# Refining a nanobody against an antibiotic biosynthesis monooxygenase

The target is an antibiotic biosynthesis monooxygenase from Hyphomicrobiales, possibly just one domain of it. The site spans a helical stretch and neighbouring strands, mixing hydrophobic and charged side chains. All structures and binding outcomes here are computed predictions, not assay measurements.

Target sequence: MPKFANVVTIEVAPGRRDQVVALLAAHKARLKSEPGTLQFEVLLPKDDDTKVLSFEMYRDAAAFEVHLNGASLAQLREETAGMVMKLHGVHCAVVD

Starting nanobody: QVQLQESGGGLVQAGGSLTLSCAVSGLKFSLLDVGWFRQAPGKEREFVAAIDKAFLLTYYTDSVKGRFTISRDNAKNTVFLQMNSLKPEDTAVYYCAAGRYFSTIDEGGRREVLYWGQGTQVTVSS

Predicted structure:
Amino acid sequence: MPKFANVVTIEVAPGRRDQVVALLAAHKARLKSEPGTLQFEVLLPKDDDTKVLSFEMYRDAAAFEVHLNGASLAQLREETAGMVMKLHGVHCAVVD
Amino acid sequence: QVQLQESGGGLVQAGGSLTLSCAVSGLKFSLLDVGWFRQAPGKEREFVAAIDKAFLLTYYTDSVKGRFTISRDNAKNTVFLQMNSLKPEDTAVYYCAAGRYFSTIDEGGRREVLYWGQGTQVTVSS
């Protein structure tokens, strides 16, 4: 099964980036118990403090579906309520 | 077979309310952003509302903010549009839409839609 990547841009509410980053780091730690989620990185654009990025790697598209329905994302969604303004991602195939 | 089937349209007096539903089959609903567009006679199809798959963020066109509420139920593969305080200018065919990320739809992003429903008529009389 081909690996599935998702590169997500998260626009944060003013003054909330540090808090969103902390919640994403906790989410990343919880994903260790989600075996189809192969990699999850939280990235800070150096010159844009309105955004946080995530680089996400899944074993396949089915693993991405498990992540979307998973308990850790559900928790993150509740914790970040009102702090995330906009979210856009790009689904990617991985080139070997 | 992919199907997006709208229901809940009809005739309502100005100031009234309607709830639209869209049942989605043949797709992994939880992997999709879902939303609503509308087309009035003689006009282009325009974005109304969307709800994203990951954070359940909601997006609305300005003319419906505060009056319309979008929601989704992933267990039932259904997206809903609660329309309150309806106005004659809300009269249109309302189309269910599904795609990957709808966050760019405010910029005329009909190209983000991968699947369309057949539409349901909403008519608001004065």

Numbering is sequential along each chain, not by an antibody scheme. Residues belong to the nanobody unless marked as the target's. Each candidate is built on and compared with the incumbent, the best design so far.

## p.Arg100Glu and p.Phe102Met

Would adopting p.Arg100Glu and p.Phe102Met improve on the starting design? Yes, predicted binding improves, and this candidate becomes the incumbent.

In CDR3, Arg100 hydrogen-bonds to target His91, whereas Glu100 rests against it. Neither residue at 102 holds a steady contact. Nearby Tyr101 trades target Leu87 for Val90. These shifts do not clearly explain the gain.

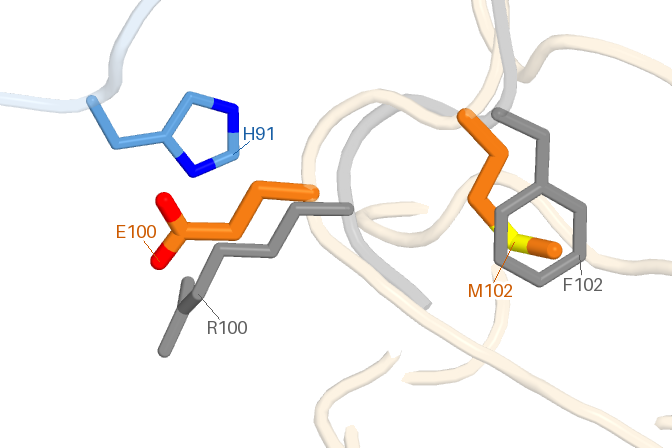
Replacements p.Arg100Glu and p.Phe102Met with target His91; close-ups show old side chains gray, new ones orange and target residues blue. In every panel, a dashed line is a polar contact in that particular model; the text goes by what most predictions agree on, which may be fewer bonds.

## p.Ala54Ile, p.Phe55Leu and p.Leu56Phe

Suppose p.Ala54Ile, p.Phe55Leu and p.Leu56Phe enter CDR2. What happens to binding? It is predicted to improve, and all three are kept.

Ile54 retains the backbone hydrogen bond to target Arg77 and reaches target Leu87. Leu55 keeps phenylalanine's partners, target Leu76, Val84 and Leu87, and adds Arg77, which Phe56 touches as leucine did. Fuller hydrophobic packing plausibly helps, though no replacement can be credited alone.

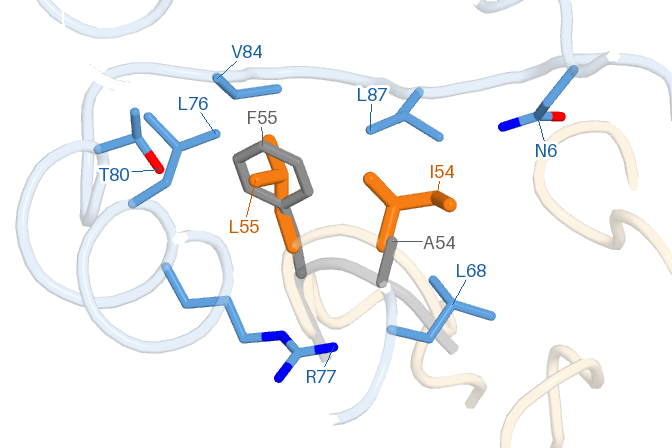
Replacements p.Phe55Leu and p.Ala54Ile with target Leu76, Arg77, Val84 and Leu87.

## p.Ser30Thr, p.Ser103Asn and p.Thr104Ile

Would the nanobody bind better or worse after p.Ser30Thr, p.Ser103Asn and p.Thr104Ile? Neither: the prediction is similar, so the incumbent stays.

In CDR1, Ser30's hydrogen bonds to target Glu65 and Asn69 give way to threonine packing against target Glu65 and Leu68. CDR3 positions 103 and 104 release the target's Lys86–His88 strand, while Ile105 picks up Lys86. The released contacts appear dispensable here.

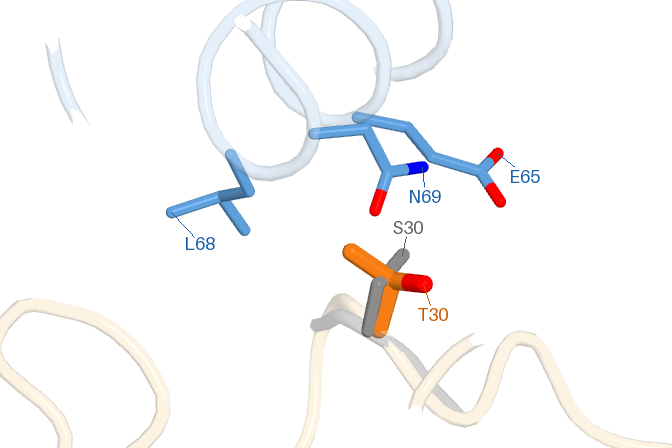
Replacement p.Ser30Thr with target Glu65, Leu68 and Asn69.

## p.Lys53Pro and p.Thr104Ile

Would a candidate with p.Lys53Pro and p.Thr104Ile be preferred? No, the incumbent is predicted to bind better.

Lys53 in CDR2 lies against target Phe64 and His91 and hydrogen-bonds to the latter. Proline keeps only the backbone bond to target Arg77. Ile104 again loses target His88, but that was tolerated before, so losing lysine's reach is the likelier cause.

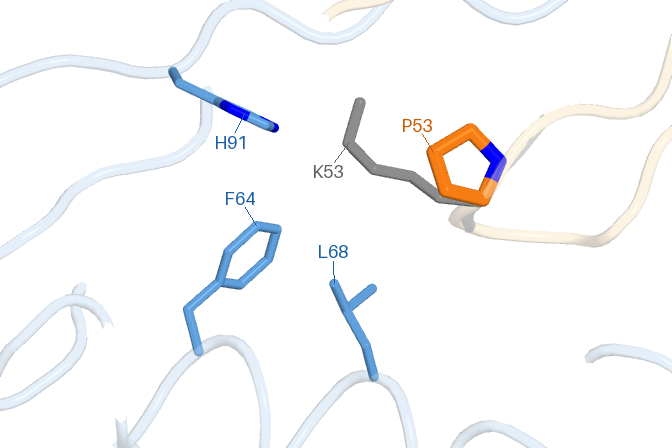
Replacement p.Lys53Pro with target Phe64, Leu68 and His91.

## p.Leu31Glu and p.Asp52Leu

How do p.Leu31Glu and p.Asp52Leu alter recognition of the target? Predicted recognition worsens sharply.

Leu31 in CDR1 sits against target Phe64 and Glu65, while Asp52 in CDR2 only grazes target Leu87. The candidate has no reliable pose, so its contacts are unknown. A carboxylate beside an aromatic ring and another acid is plausibly unfavorable, but Leu52 may contribute.

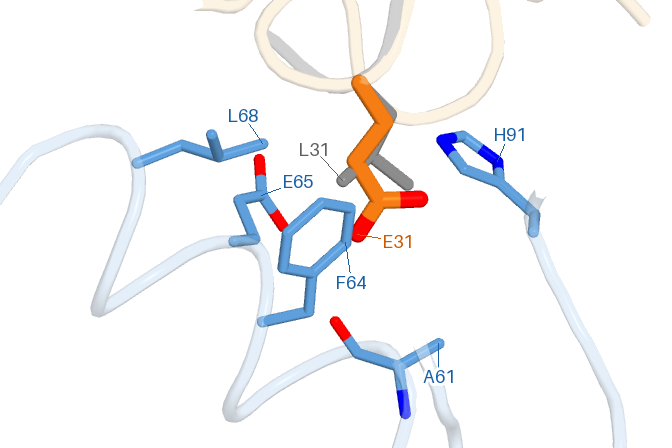
Replacement p.Leu31Glu, laid onto the incumbent's pose, with target Phe64, Glu65 and Leu68.

## p.Ser30Gly and p.Leu31Lys

Would switching to p.Ser30Gly and p.Leu31Lys improve the design? No, it is a predicted setback.

Gly30 loses serine's hydrogen bonds and merely brushes target Leu68. Lys31 keeps leucine's partners and adds Leu68, but Lys28's salt bridge to target Glu65 disappears. Even a complementary charge at 31 brings no net benefit in this pairing.

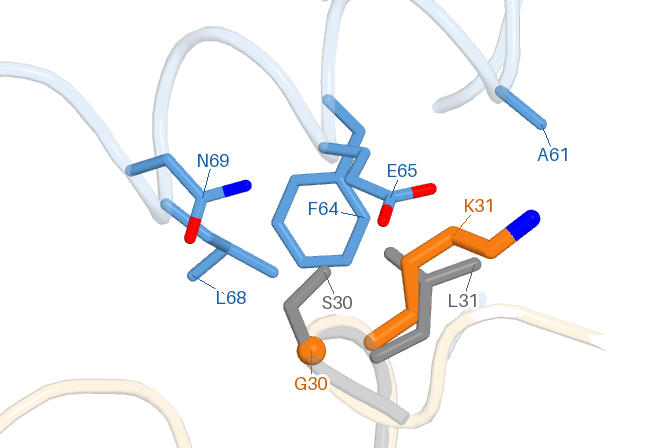
Replacements p.Leu31Lys and p.Ser30Gly with target Phe64, Glu65, Leu68 and Asn69.

## p.Leu31Asn and p.Tyr59Val

What if p.Leu31Asn and p.Tyr59Val are introduced? Predicted binding weakens greatly.

Polar Asn31 only skims target Phe64 and Glu65. In CDR2, Val59 loses tyrosine's packing against target Lys86 and its hydrogen bond to the target Leu87 backbone. Lys53's grip also loosens. Weakening the helix and strand contacts together may explain the size of the drop.

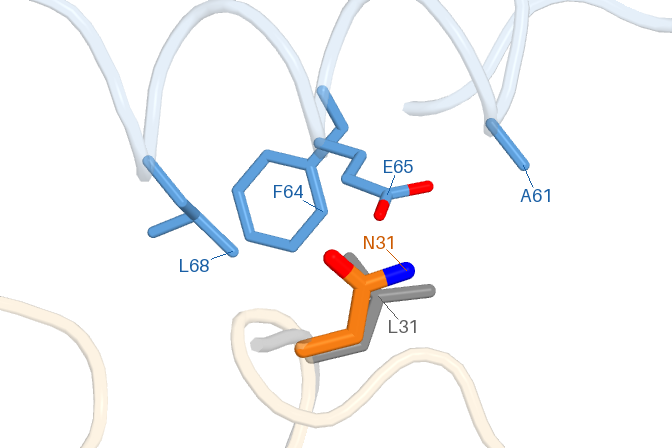
Replacement p.Leu31Asn with target Ala61, Phe64, Glu65 and Leu68.

## p.Ser30Gly and p.Leu55Val

Does the nanobody bind more or less tightly after p.Ser30Gly and p.Leu55Val? Far less tightly, the prediction says.

Gly30 again gives up its hydrogen bonds. Val55 loses target Leu76 and Val84 and only grazes target Arg77, Thr80 and Leu87. Valine seems too short for this hydrophobic patch, although glycine may share the blame.

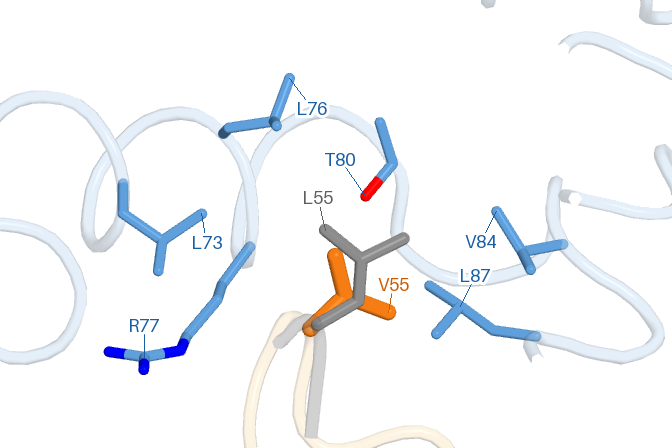
Replacement p.Leu55Val with target Leu76, Arg77, Thr80, Val84 and Leu87.

## p.Ser30Leu and p.Tyr59Trp

Is a candidate with p.Ser30Leu and p.Tyr59Trp preferable? No, neither design is predicted to bind better, and the incumbent remains.

Leu30 exchanges hydrogen bonds for packing against target Glu65, Leu68 and Asn69. Trp59 has no steady contact, and Lys28's salt bridge goes. The new packing may offset these losses; Tyr59's contacts are apparently not essential.

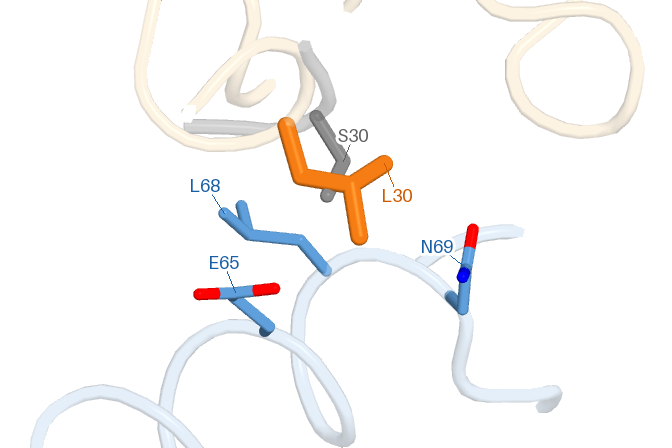
Replacement p.Ser30Leu with target Glu65, Leu68 and Asn69.

## p.Leu55Ile and p.Ser103Thr

How do p.Leu55Ile and p.Ser103Thr affect recognition? It worsens in the model.

Ile55 keeps target Val84 and Leu87 but loses target Leu76 and Arg77. Thr103 forfeits serine's hydrogen bonds to the strand. Isoleucine, like valine, branches close to the backbone, suggesting that shape matters at 55 as well as hydrophobicity.

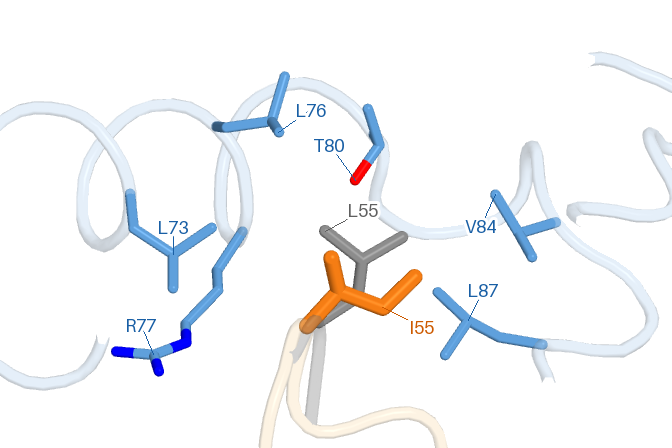
Replacement p.Leu55Ile with target Leu76, Arg77, Val84 and Leu87.

## p.Ser30Ile and p.Ile54Val

Would adopting p.Ser30Ile and p.Ile54Val be an advance? No, the predicted change is lateral, and neither is kept.

Ile30 packs much as Leu30 does, replacing serine's hydrogen bonds. Val54 preserves both the backbone bond to target Arg77 and the contact with target Leu87, so a smaller hydrophobe seems sufficient there.

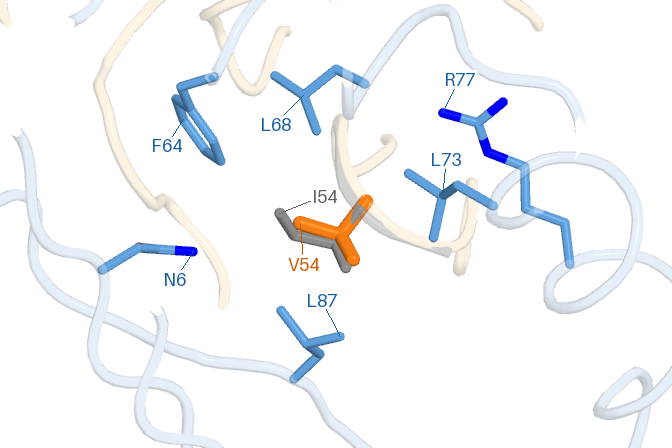
Replacement p.Ile54Val with target Arg77 and Leu87.

## p.Ser30Thr and p.Phe56Tyr

Suppose the nanobody receives p.Ser30Thr and p.Phe56Tyr. What follows? Little change in predicted binding, so the incumbent holds.

Thr30 again trades hydrogen bonds for packing. Tyr56 lies against target Arg77 just as phenylalanine does. Aromatic rings suit arginine's flat, charged group, and the added hydroxyl finds no target partner.

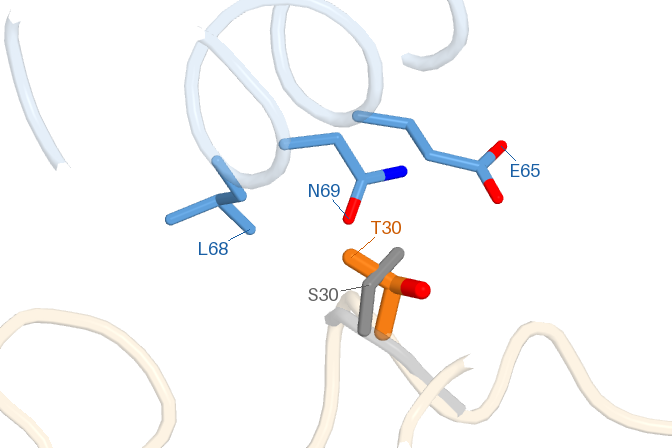
Replacement p.Ser30Thr with target Glu65, Leu68 and Asn69.

## p.Lys53Phe, p.Ile54Val and p.Thr104Leu

Would the nanobody hold its target more or less firmly after p.Lys53Phe, p.Ile54Val and p.Thr104Leu? Less firmly, according to the prediction.

Phe53 keeps target Phe64 and gains target Leu68, but loses target His91. Val54 retains its contacts, while Leu104 leaves target His88. Since Val54 and a hydrophobe at 104 were tolerated earlier, the ring probably cannot substitute for lysine's hydrogen-bonding tip.

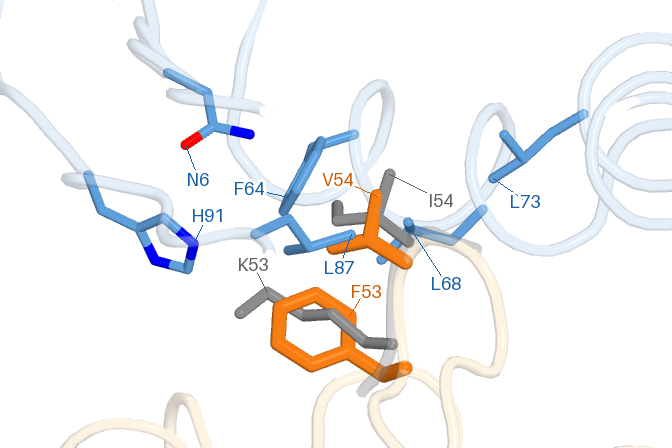
Replacements p.Lys53Phe and p.Ile54Val with target Phe64, Leu68, Leu87 and His91.

## p.Ser30Thr and p.Lys53Thr

Would p.Ser30Thr with p.Lys53Thr engage the target better? No, the prediction favors the incumbent.

Thr30 now touches only target Glu65. Thr53 meets target Leu68 but reaches neither target Phe64 nor His91. Thr30 was tolerated elsewhere, which points to position 53, where polarity without length seems insufficient.

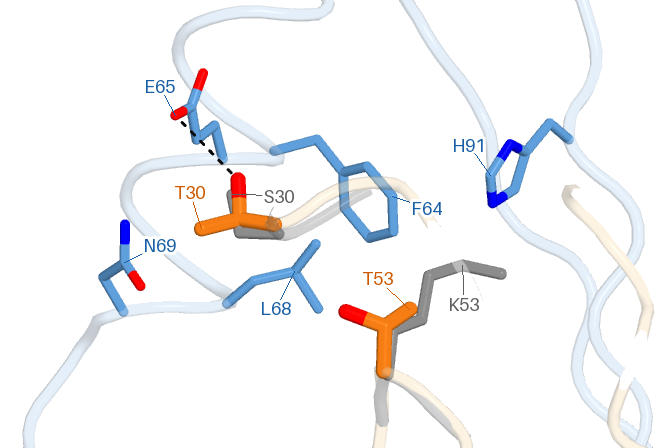
Replacements p.Lys53Thr and p.Ser30Thr with target Phe64, Glu65, Leu68 and His91.

## p.Ser30Asp and p.Ser103Ile

What do p.Ser30Asp and p.Ser103Ile do to recognition? It is predicted to worsen.

Asp30 still hydrogen-bonds to target Asn69, but brings a negative charge close to target Glu65. Ile103 loses serine's hold on the strand. Repulsion is a plausible cause, though the two effects cannot be separated.

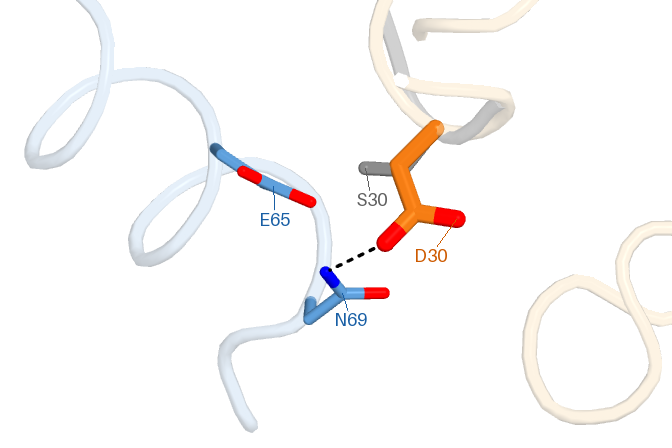
Replacement p.Ser30Asp with target Glu65 and Asn69.

## p.Leu31His and p.Ser103Ala

Would moving to p.Leu31His and p.Ser103Ala help? No, the model shows a setback.

His31 touches target Ala61, Glu65 and Leu68 but leaves target Phe64, and neighbouring Ser30 loses its hydrogen bonds. Ala103, lacking serine's hydroxyl, makes no steady contact. Leucine again seems the better fit at 31, though it is never changed alone.

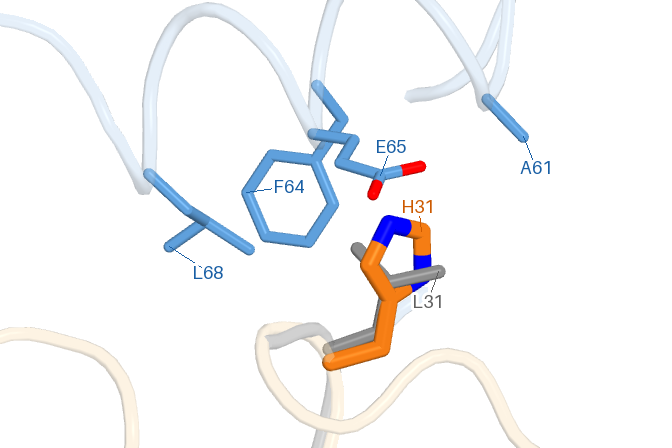
Replacement p.Leu31His with target Ala61, Phe64, Glu65 and Leu68.

## p.Leu57Val and p.Ser103Asp

If p.Leu57Val and p.Ser103Asp are introduced, what happens? Predicted binding hardly changes, and the incumbent stays.

In CDR2, Val57 keeps target Val84 but loses target Lys86. Asp103 rests against target His88 without serine's hydrogen bonds. Lys53 also loses its contact with target Phe64 and its bond to His91. The contacts do not explain why so little is lost overall.

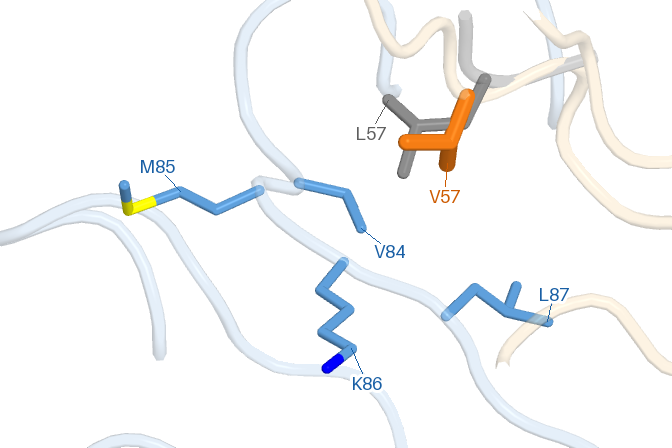
Replacement p.Leu57Val with target Val84 and Lys86.

## p.Lys28Arg and p.Ile105Asp

Would the nanobody bind better or worse after p.Lys28Arg and p.Ile105Asp? Better, by prediction, and this candidate becomes the incumbent.

In CDR1, Arg28 preserves lysine's salt bridge to target Glu65 and also reaches target Ala62. Neither residue at CDR3 position 105 makes steady contact. Leu31 gains target Leu68, and the hydrogen bond to target His88 passes from Ser103 to Glu112. Arginine's broader tip may help, but so may an indirect effect of Asp105.

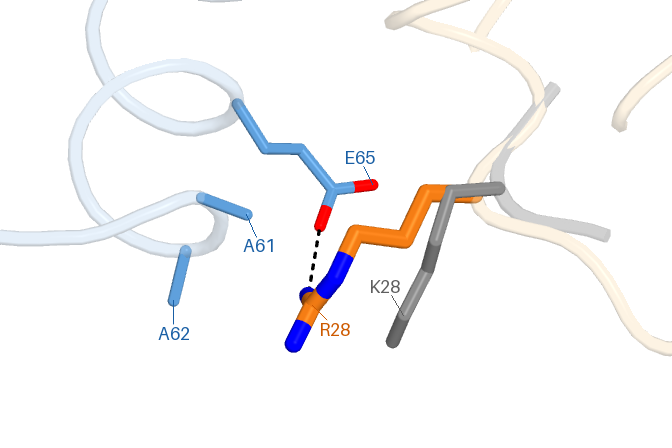
Replacement p.Lys28Arg with target Ala61, Ala62 and Glu65.

## p.Leu57Val and p.Gly99Ala

Would a candidate with p.Leu57Val and p.Gly99Ala be preferred? No, predicted binding is about equal, so neither is kept.

Val57 again holds target Val84 and releases Lys86, suggesting that the latter contact matters little. In CDR3, neither Gly99 nor Ala99 steadily touches the target.

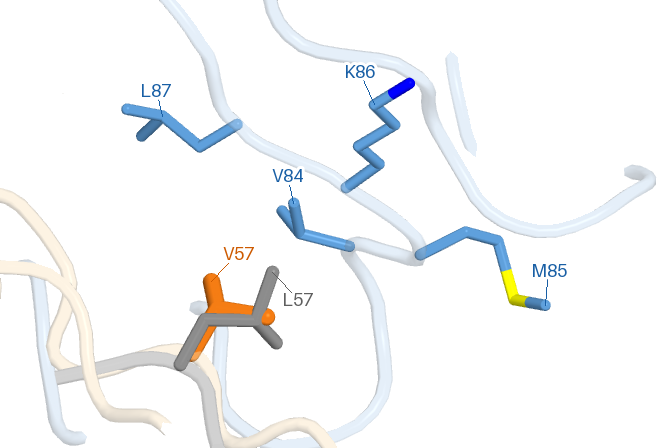
Replacement p.Leu57Val with target Val84 and Lys86.

## What this target wants

The best design carries p.Lys28Arg, p.Ala54Ile, p.Phe55Leu, p.Leu56Phe, p.Arg100Glu, p.Phe102Met and p.Ile105Asp. Its modelled interface is confident, and its predicted binding is far better than the starting nanobody's.

Final sequence: QVQLQESGGGLVQAGGSLTLSCAVSGLRFSLLDVGWFRQAPGKEREFVAAIDKILFLTYYTDSVKGRFTISRDNAKNTVFLQMNSLKPEDTAVYYCAAGEYMSTDDEGGRREVLYWGQGTQVTVSS

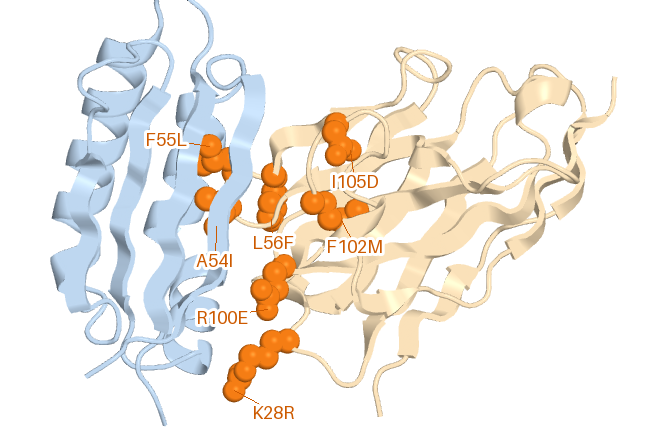
The final complex, with the target pale blue, the nanobody pale orange and side chains differing from the start as orange spheres.

Because replacements come in groups, individual preferences are inferences. In CDR1, the predictions favor a positive side chain at 28, facing target Glu65, and leucine at 31, against target Phe64. Position 30 accepts serine, threonine, leucine or isoleucine.

In CDR2, they favor long, hydrogen-bonding Lys53 between target Phe64 and His91, and Leu55 against target Leu76, Val84 and Leu87. Isoleucine or valine serves at 54, an aromatic ring at 56 beside target Arg77, and leucine or valine at 57.

In CDR3, Tyr101 spans target Leu87 to His91 and hydrogen-bonds to target Asn6, though no alternative is tested. Glu100 lies beside target His91, and position 103 tolerates serine, asparagine or aspartate.

The predictions disfavor acids at 30 or 31 near target Glu65, glycine at 30, polar or charged residues at 31, giving up Lys53, and valine or isoleucine at 55.